A phenylalanine near the target's C-terminus lies at one edge of a hydrophobic patch of valine, isoleucine and methionine, with charged and polar residues around the rim. The target is a type II toxin-antitoxin system PemK/MazF family toxin from Methanomicrobiales, and the binder was an 89-residue minibinder that met it with an acidic N-terminal loop and helices 1 and 3.

Target sequence: MCGRSTHTEGWRMTEPAQGSIILVDFSYSNQSQSKVRPALVVSNSRYNRISRDVIVMKITSRKPKMMAVGLTNADLSTGSLDHSSFVQADGIYALEKDLICDTIGIVNAAKMREIQNLVSELFSPDSE

Starting binder: DDDDDDFDFDDDDEGWRAIAETNARRAKNAVKFLEGQKGVDSELIKKLKELVEELEELIENGGNKKKARKLLKIILIYLFLLLQELEED

All structures and effects on binding described here were computed rather than measured, and they may be mistaken. Each round began from the running best, which was replaced only when a variant ranked above it.

Round 1 tried Phe33→Val in helix 1, where the ring had rested against the target's Arg46, Tyr47 and Ile50. The binder with this mutation was a weaker predicted hit than the running best. Valine still reached Tyr47 and Ile50 but not Arg46, suggesting that it takes a large side chain to span this target helix.

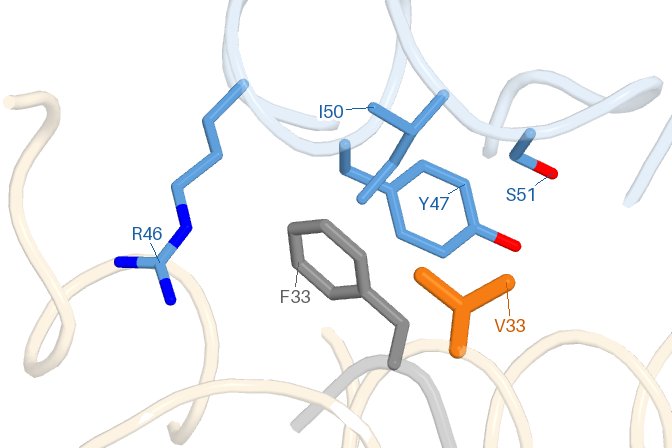
Phe33→Val, with the old side chain in gray, the new one in orange, and target Arg46, Tyr47, Ile50 and Ser51 in blue. Dashes in these pictures mark polar contacts in a single prediction; the discussion ignores those that don't recur across predictions.

Round 2 made Asp8→Ser in the N-terminal loop, where the aspartate lay against target Tyr93. The modelled interaction was undisturbed. Serine only grazed the tyrosine, so that packing probably contributed little.

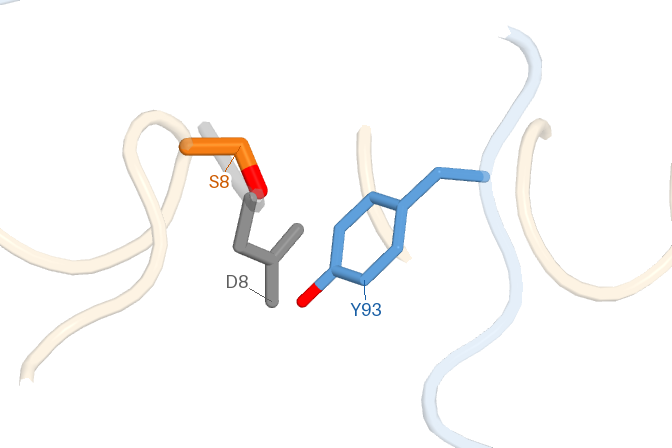
Asp8→Ser beside target Tyr93.

Round 3 introduced Arg26→Asp in helix 1. The arginine had formed salt bridges with target Asp53 and Glu96 and a hydrogen bond to the backbone of target Ala94. Predicted affinity worsened. Those bonds disappeared, the new carboxylate sat close to Asp53, and the binder shifted. Reversing the charge at this acidic spot likely turned attraction into repulsion.

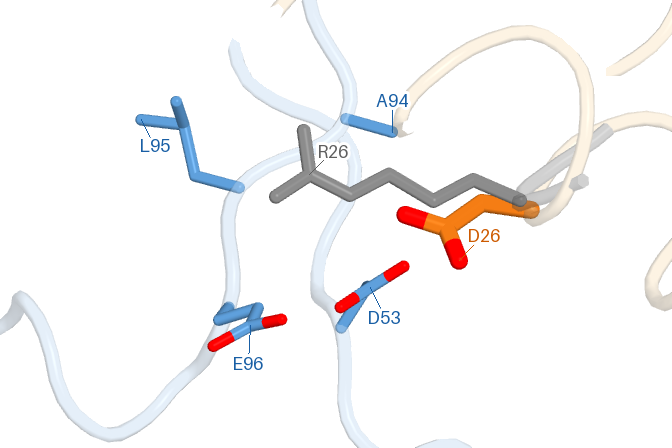
Arg26→Asp with target Asp53, Ala94, Leu95 and Glu96.

Round 4 combined Asp1→Gln/Glu87→Tyr. The terminal aspartate had brushed target Arg62, while the glutamate, in helix 3, touched target Asn44 and hydrogen-bonded to the backbone of Ser45. This binder was computed to be a weaker hit than the running best. Neither new residue held a steady contact, although binder Asp89 gained a salt bridge with target Arg46. The loss cannot be assigned to either mutation alone.

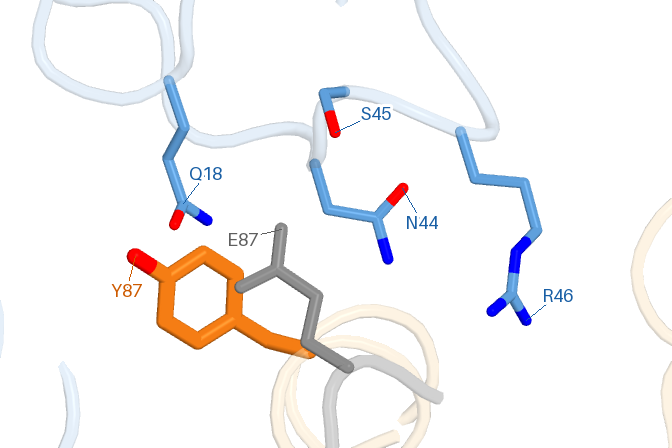
Glu87→Tyr with target Gln18, Asn44, Ser45 and Arg46.

Round 5 tested Gln84→Leu in helix 3. The glutamine had hydrogen-bonded to the target's Gln18 and Val42 backbone while leaning on its Gln116. The mutation undermined the predicted interaction. Leucine kept only the Gln116 contact, and binder Lys73 lost a hydrogen bond to the backbone of target Asp90. Though similar in size to glutamine, leucine cannot hydrogen-bond through its side chain, which probably left polar partners unsatisfied.

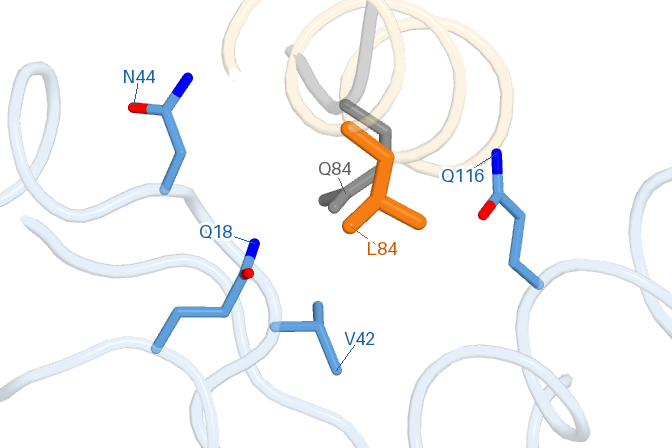
Gln84→Leu with target Gln18, Val42, Asn44 and Gln116.

Round 6 made Asn23→Gln in helix 1, where the asparagine had scarcely reached target Ala94. Predicted affinity improved, and this became the running best. Glutamine settled against Ala94 and hydrogen-bonded to its backbone, although the bond from binder Lys73 to target Asp90 was again lost. One extra methylene apparently brought the amide within reach of the target strand.

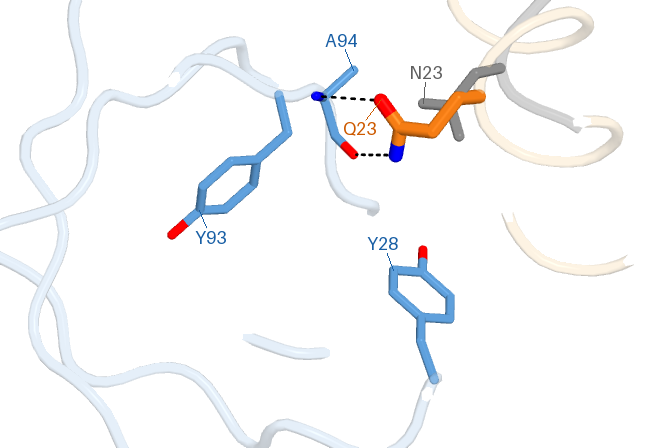
Asn23→Gln with target Tyr28, Tyr93 and Ala94.

Round 7 tried Leu81→Val in helix 3, where the leucine had packed against target Val119 and Ser120. The resulting binder was a far weaker predicted hit than the running best. Valine made only a glancing contact with Val119. It is shorter than leucine and, being β-branched, less suited to a helix, and both properties may have mattered.

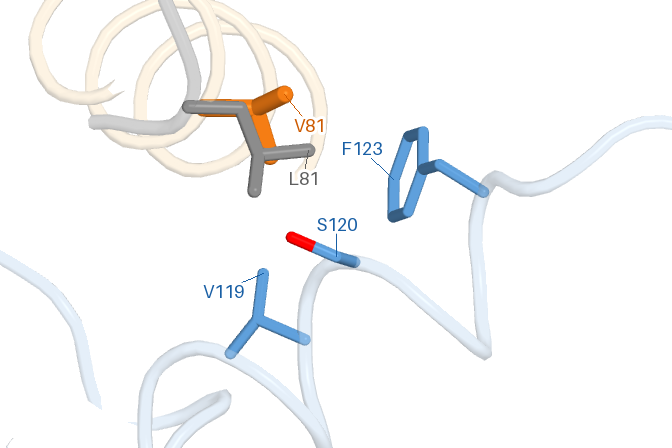
Leu81→Val with target Val119, Ser120 and Phe123.

Round 8 paired Ile77→Leu/Tyr78→Lys in helix 3. The isoleucine had touched target Ile92 and Phe123, the phenylalanine at the edge of the patch, which the tyrosine only skimmed. Together the mutations reinforced the modelled interaction, and both joined Gln23 in the running best. Leu77 added target Val119 to the old contacts, and binder Lys78 and Leu81 now lay against Phe123, though binder Gln84 lost its bond to target Val42. Closer packing around the phenylalanine is a plausible cause, but neither mutation was tested alone.

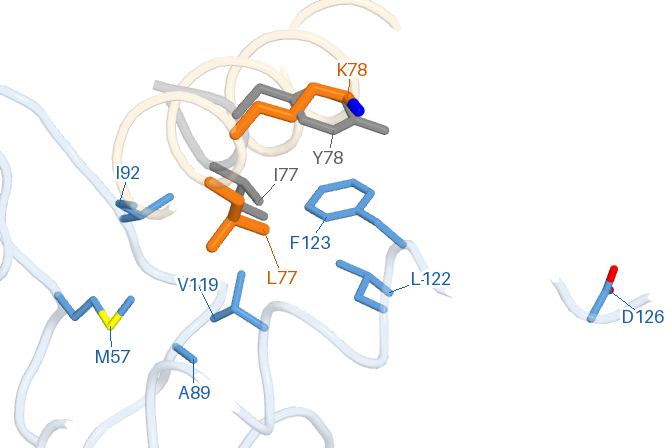
Ile77→Leu/Tyr78→Lys with target residues including Ile92, Val119 and Phe123.

Round 9 introduced Leu83→Met/Glu88→Asn in helix 3. The leucine had touched target Tyr47 and made a backbone hydrogen bond to Asn44, and the glutamate had no stable partner. Predicted affinity was maintained, so neither mutation was kept. Methionine spread across target Ser43, Asn44, Tyr47 and Ile55 without that bond, binder Leu79 and Glu87 gained contacts, and Asn88 stayed free. The wider packing brought no evident benefit.

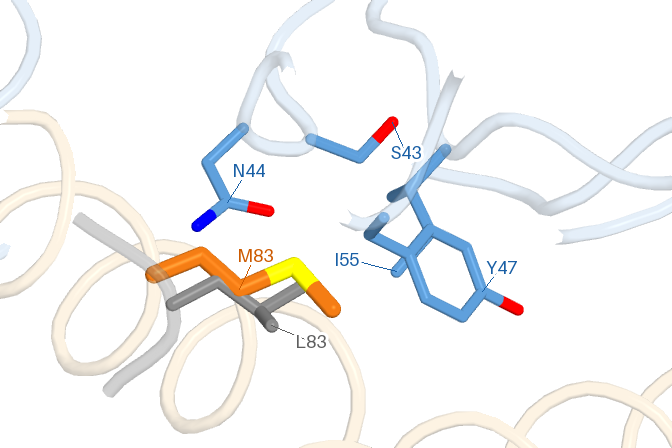
Leu83→Met with target Ser43, Asn44, Tyr47 and Ile55.

Round 10 combined Arg26→Phe/Gln84→Arg. The old arginine had bonded to target Asp53, Glu96 and Ala94, and the glutamine had engaged target Gln18 and Gln116. This binder was predicted to be a weaker hit than the running best. Phe26 rested on Asp53 and Ala94 without polar bonds, whereas Arg84 hydrogen-bonded to Gln18 and Gln116 and reached target Met112. The lost salt bridges are the likelier cause, in line with round 3, but the pairing leaves this open.

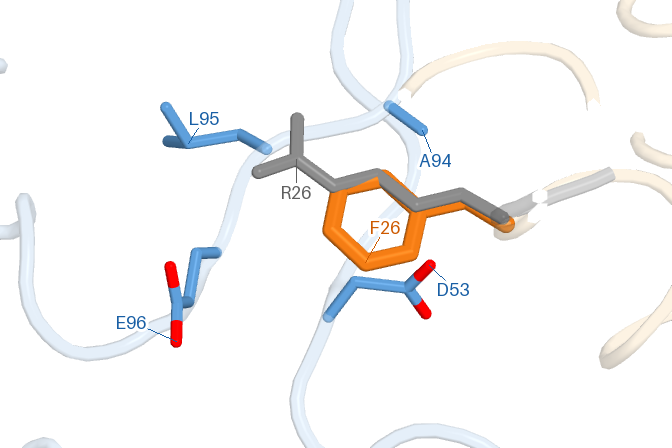
Arg26→Phe with target Asp53, Ala94, Leu95 and Glu96.

Round 11 tested Asp5→Trp/Glu87→Thr. The loop aspartate had made faint contact with target Arg37, Lys58 and Gln88, as had the glutamate with target Asn44 and Arg46. The computed interaction was undisturbed. Tryptophan covered target Phe26, Arg37, Ala39, Lys58 and Tyr93, while threonine grazed Asn44. The cost of ordering a flexible loop may have offset the new packing.

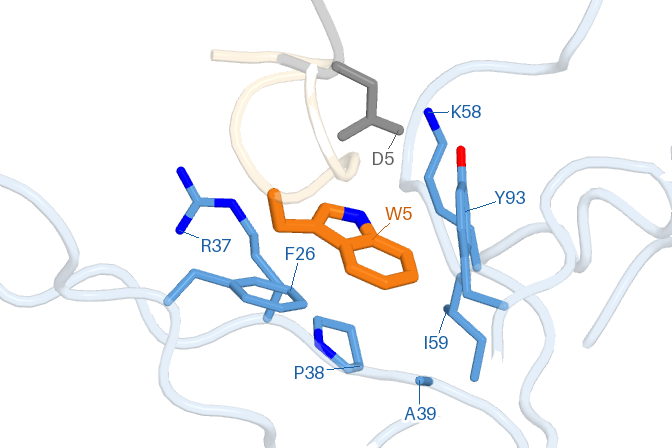
Asp5→Trp, with the old binder laid onto the new pose, near target Phe26, Arg37, Ala39, Lys58 and Tyr93.

Round 12 made Gly15→Glu at a helix 1 position with no lasting target contact. Predicted affinity held steady. Glutamate found no partner either, as expected of a position outside the interface.

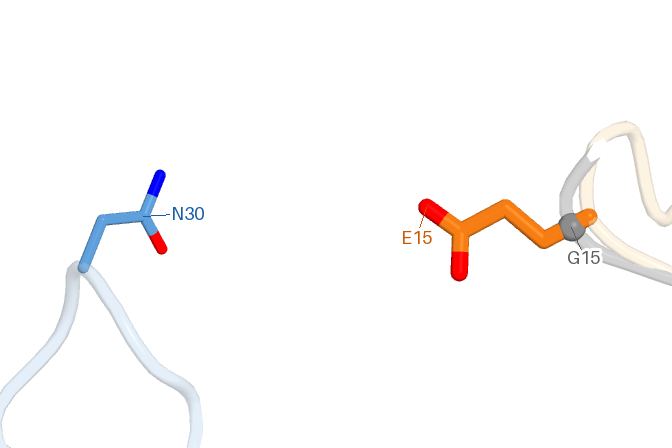
Gly15→Glu with target Asn30.

Round 13 tried Leu83→Met alone, again replacing the leucine beside target Asn44 and Tyr47. The binder was a comparable predicted hit to the running best. Methionine made the same contacts as in round 9, while binder Leu79 reached target Ile55 and binder Leu81 reached target Gln116. The extra packing may simply have balanced the missing hydrogen bond and methionine's greater flexibility.

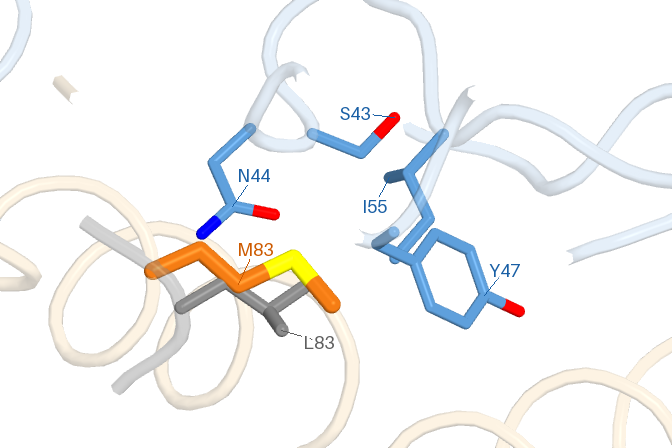
Leu83→Met beside target Ser43, Asn44, Tyr47 and Ile55.

Round 14 paired Asp8→Trp/Ala30→Arg. The aspartate by now hydrogen-bonded to target Tyr93, and the alanine, in helix 1, sat against target Tyr47. These mutations severely undermined the predicted interaction. Tryptophan met target Phe26, Lys58 and Tyr93, and arginine kept Tyr47 while bonding to target Ser51, but the binder shifted and its Phe33 lost target Arg46. A long side chain in alanine's small space may have displaced the helix, although the tryptophan could also be responsible.

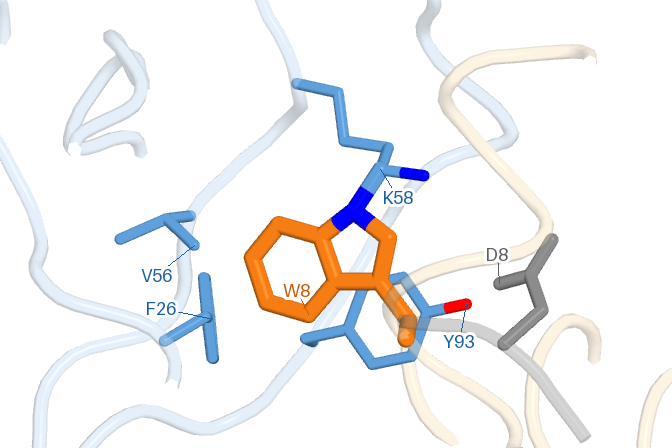
Asp8→Trp with target Phe26, Val56, Lys58 and Tyr93.

Round 15 introduced Leu86→Val near the end of helix 3, where the leucine had brushed target Asn44. Predicted affinity was maintained. Valine touched target Arg46, and binder Gln84 regained its bond to the target's Val42 backbone. Unlike Leu81, this peripheral leucine apparently had little packing to lose.

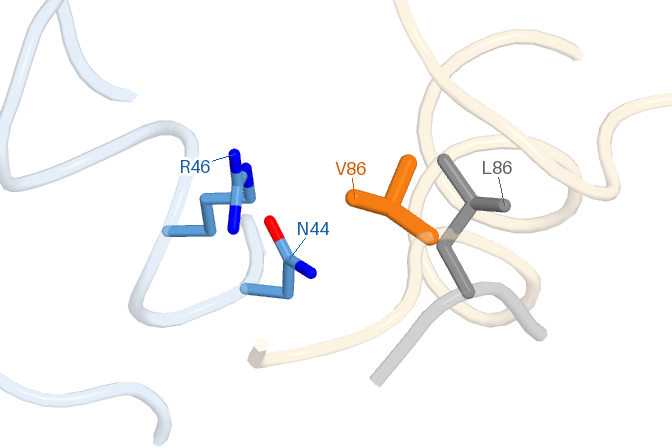
Leu86→Val with target Asn44 and Arg46.

Round 16 tested Phe80→Gln in helix 3, where the ring had nestled among target Val42, Met57, Ile115, Gln116 and Val119. This binder was modelled as a comparable hit to the running best. Glutamine stayed against Val42 and hydrogen-bonded to its backbone and to Gln116, while binder Leu81 lost Val119. Bonds to the pocket's polar rim plausibly made up for the lost hydrophobic contact.

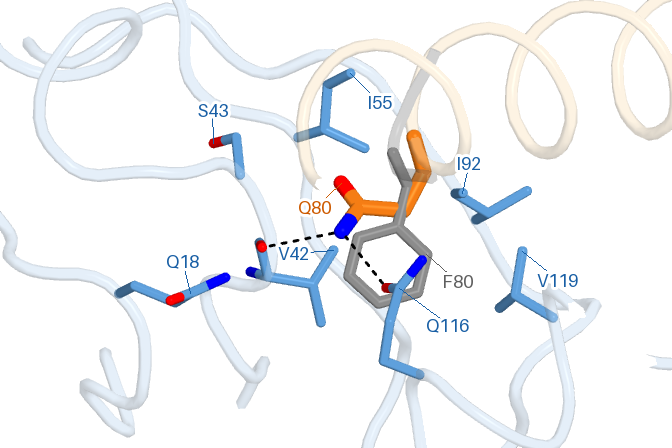
Phe80→Gln with target residues including Val42, Gln116 and Val119.

Round 17 made Phe7→Leu in the loop, where the ring had touched target Phe26, Lys58 and Tyr93. The mutation left the predicted interaction undisturbed. Leucine kept Lys58 and Tyr93, so the aromatic contact with Phe26 seemed dispensable.

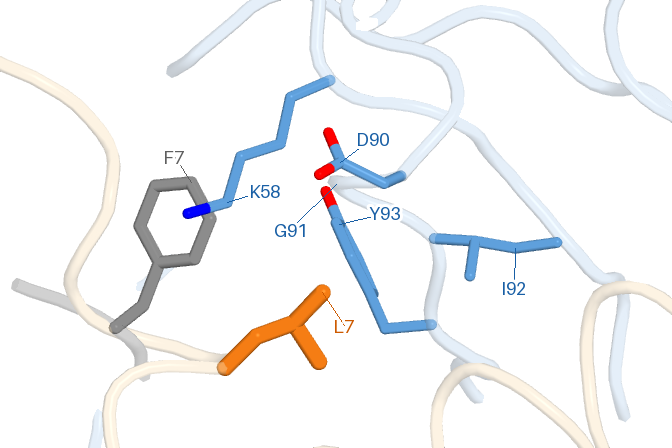
Phe7→Leu, with the old binder laid onto the new pose, near target Lys58, Ile92 and Tyr93.

Round 18 tried Glu87→Pro, replacing a side chain in only light contact with target Asn44 and Arg46. Computed affinity stayed about level. Proline skimmed the same residues. It usually disrupts a helix, but so near the chain's end there was probably little to disrupt.

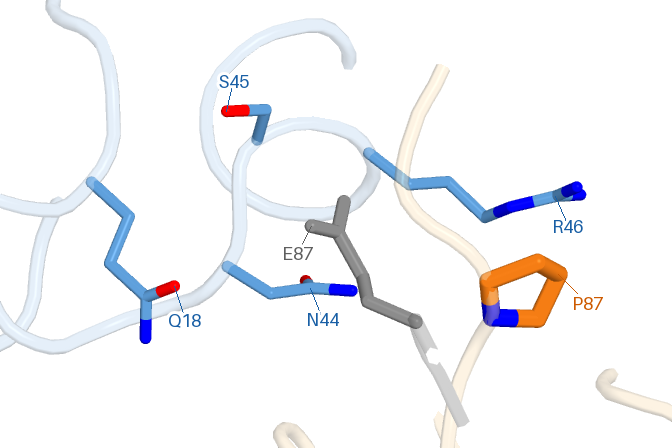
Glu87→Pro with target Gln18, Asn44, Ser45 and Arg46.

Round 19 combined Phe7→Leu/Asp8→Ser, replacing both the ring that lay on target Phe26, Lys58 and Tyr93 and the carboxylate bonded to Tyr93. The binder was a comparable predicted hit to the running best. Leucine retained only Tyr93, serine grazed target Tyr28, and binder Asp6 formed a salt bridge with Lys58. The loop appeared able to trade one set of contacts for another.

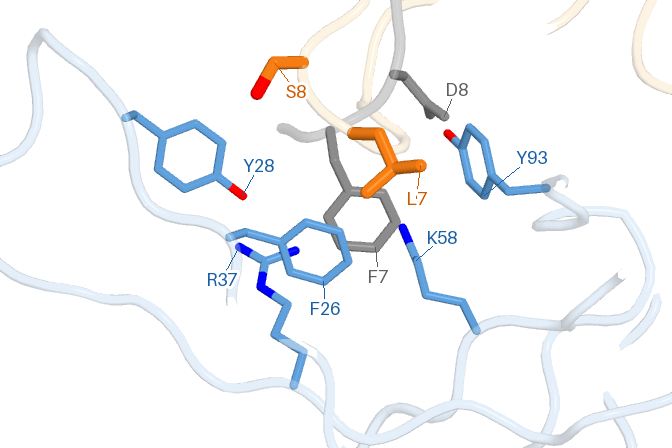
Phe7→Leu/Asp8→Ser with target Phe26, Tyr28, Arg37, Lys58 and Tyr93.

The best design overall was the one from round 8, carrying Asn23→Gln/Ile77→Leu/Tyr78→Lys. It ranked above the starting binder, and its interface was predicted with confidence.

Final binder: DDDDDDFDFDDDDEGWRAIAETQARRAKNAVKFLEGQKGVDSELIKKLKELVEELEELIENGGNKKKARKLLKIILLKLFLLLQELEED

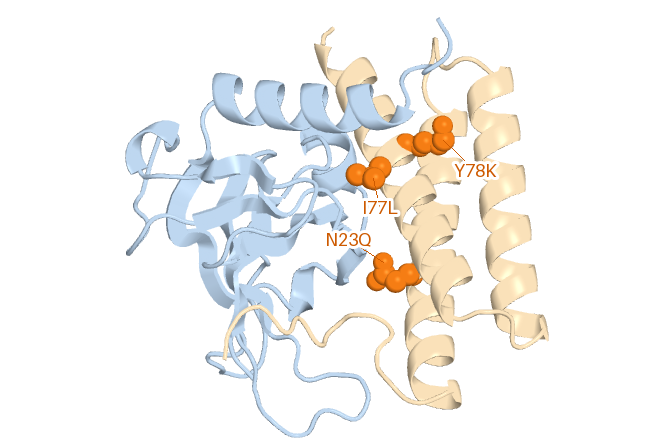
The whole final complex, with the target in pale blue, the binder in pale orange and the side chains that differ from the start as orange spheres.

Against this target, the predictions favor a helix that lays hydrophobic side chains over the target's Ile92, Val119 and Phe123. That means leucine rather than valine at binder position 81, with Leu77 and Lys78 supported as a pair. Binder position 80 accepts either phenylalanine or a hydrogen-bonding glutamine, while position 84 is best left as a glutamine that bonds to target Gln18.

On binder helix 1, they favor glutamine at 23 to reach the backbone of target Ala94, arginine at 26 to pair with target Asp53 and Glu96, and a large ring at 33 across target Arg46, Tyr47 and Ile50. They argue against a negative charge at 26, shorter side chains at 33 or 81, and a nonpolar one at 84. Bulk at 8 and 30 together is also best avoided, as are Asp1→Gln/Glu87→Tyr and Arg26→Phe/Gln84→Arg. Most other mutations in the N-terminal loop and at the end of helix 3 were tolerated, but added contacts there did not raise predicted affinity.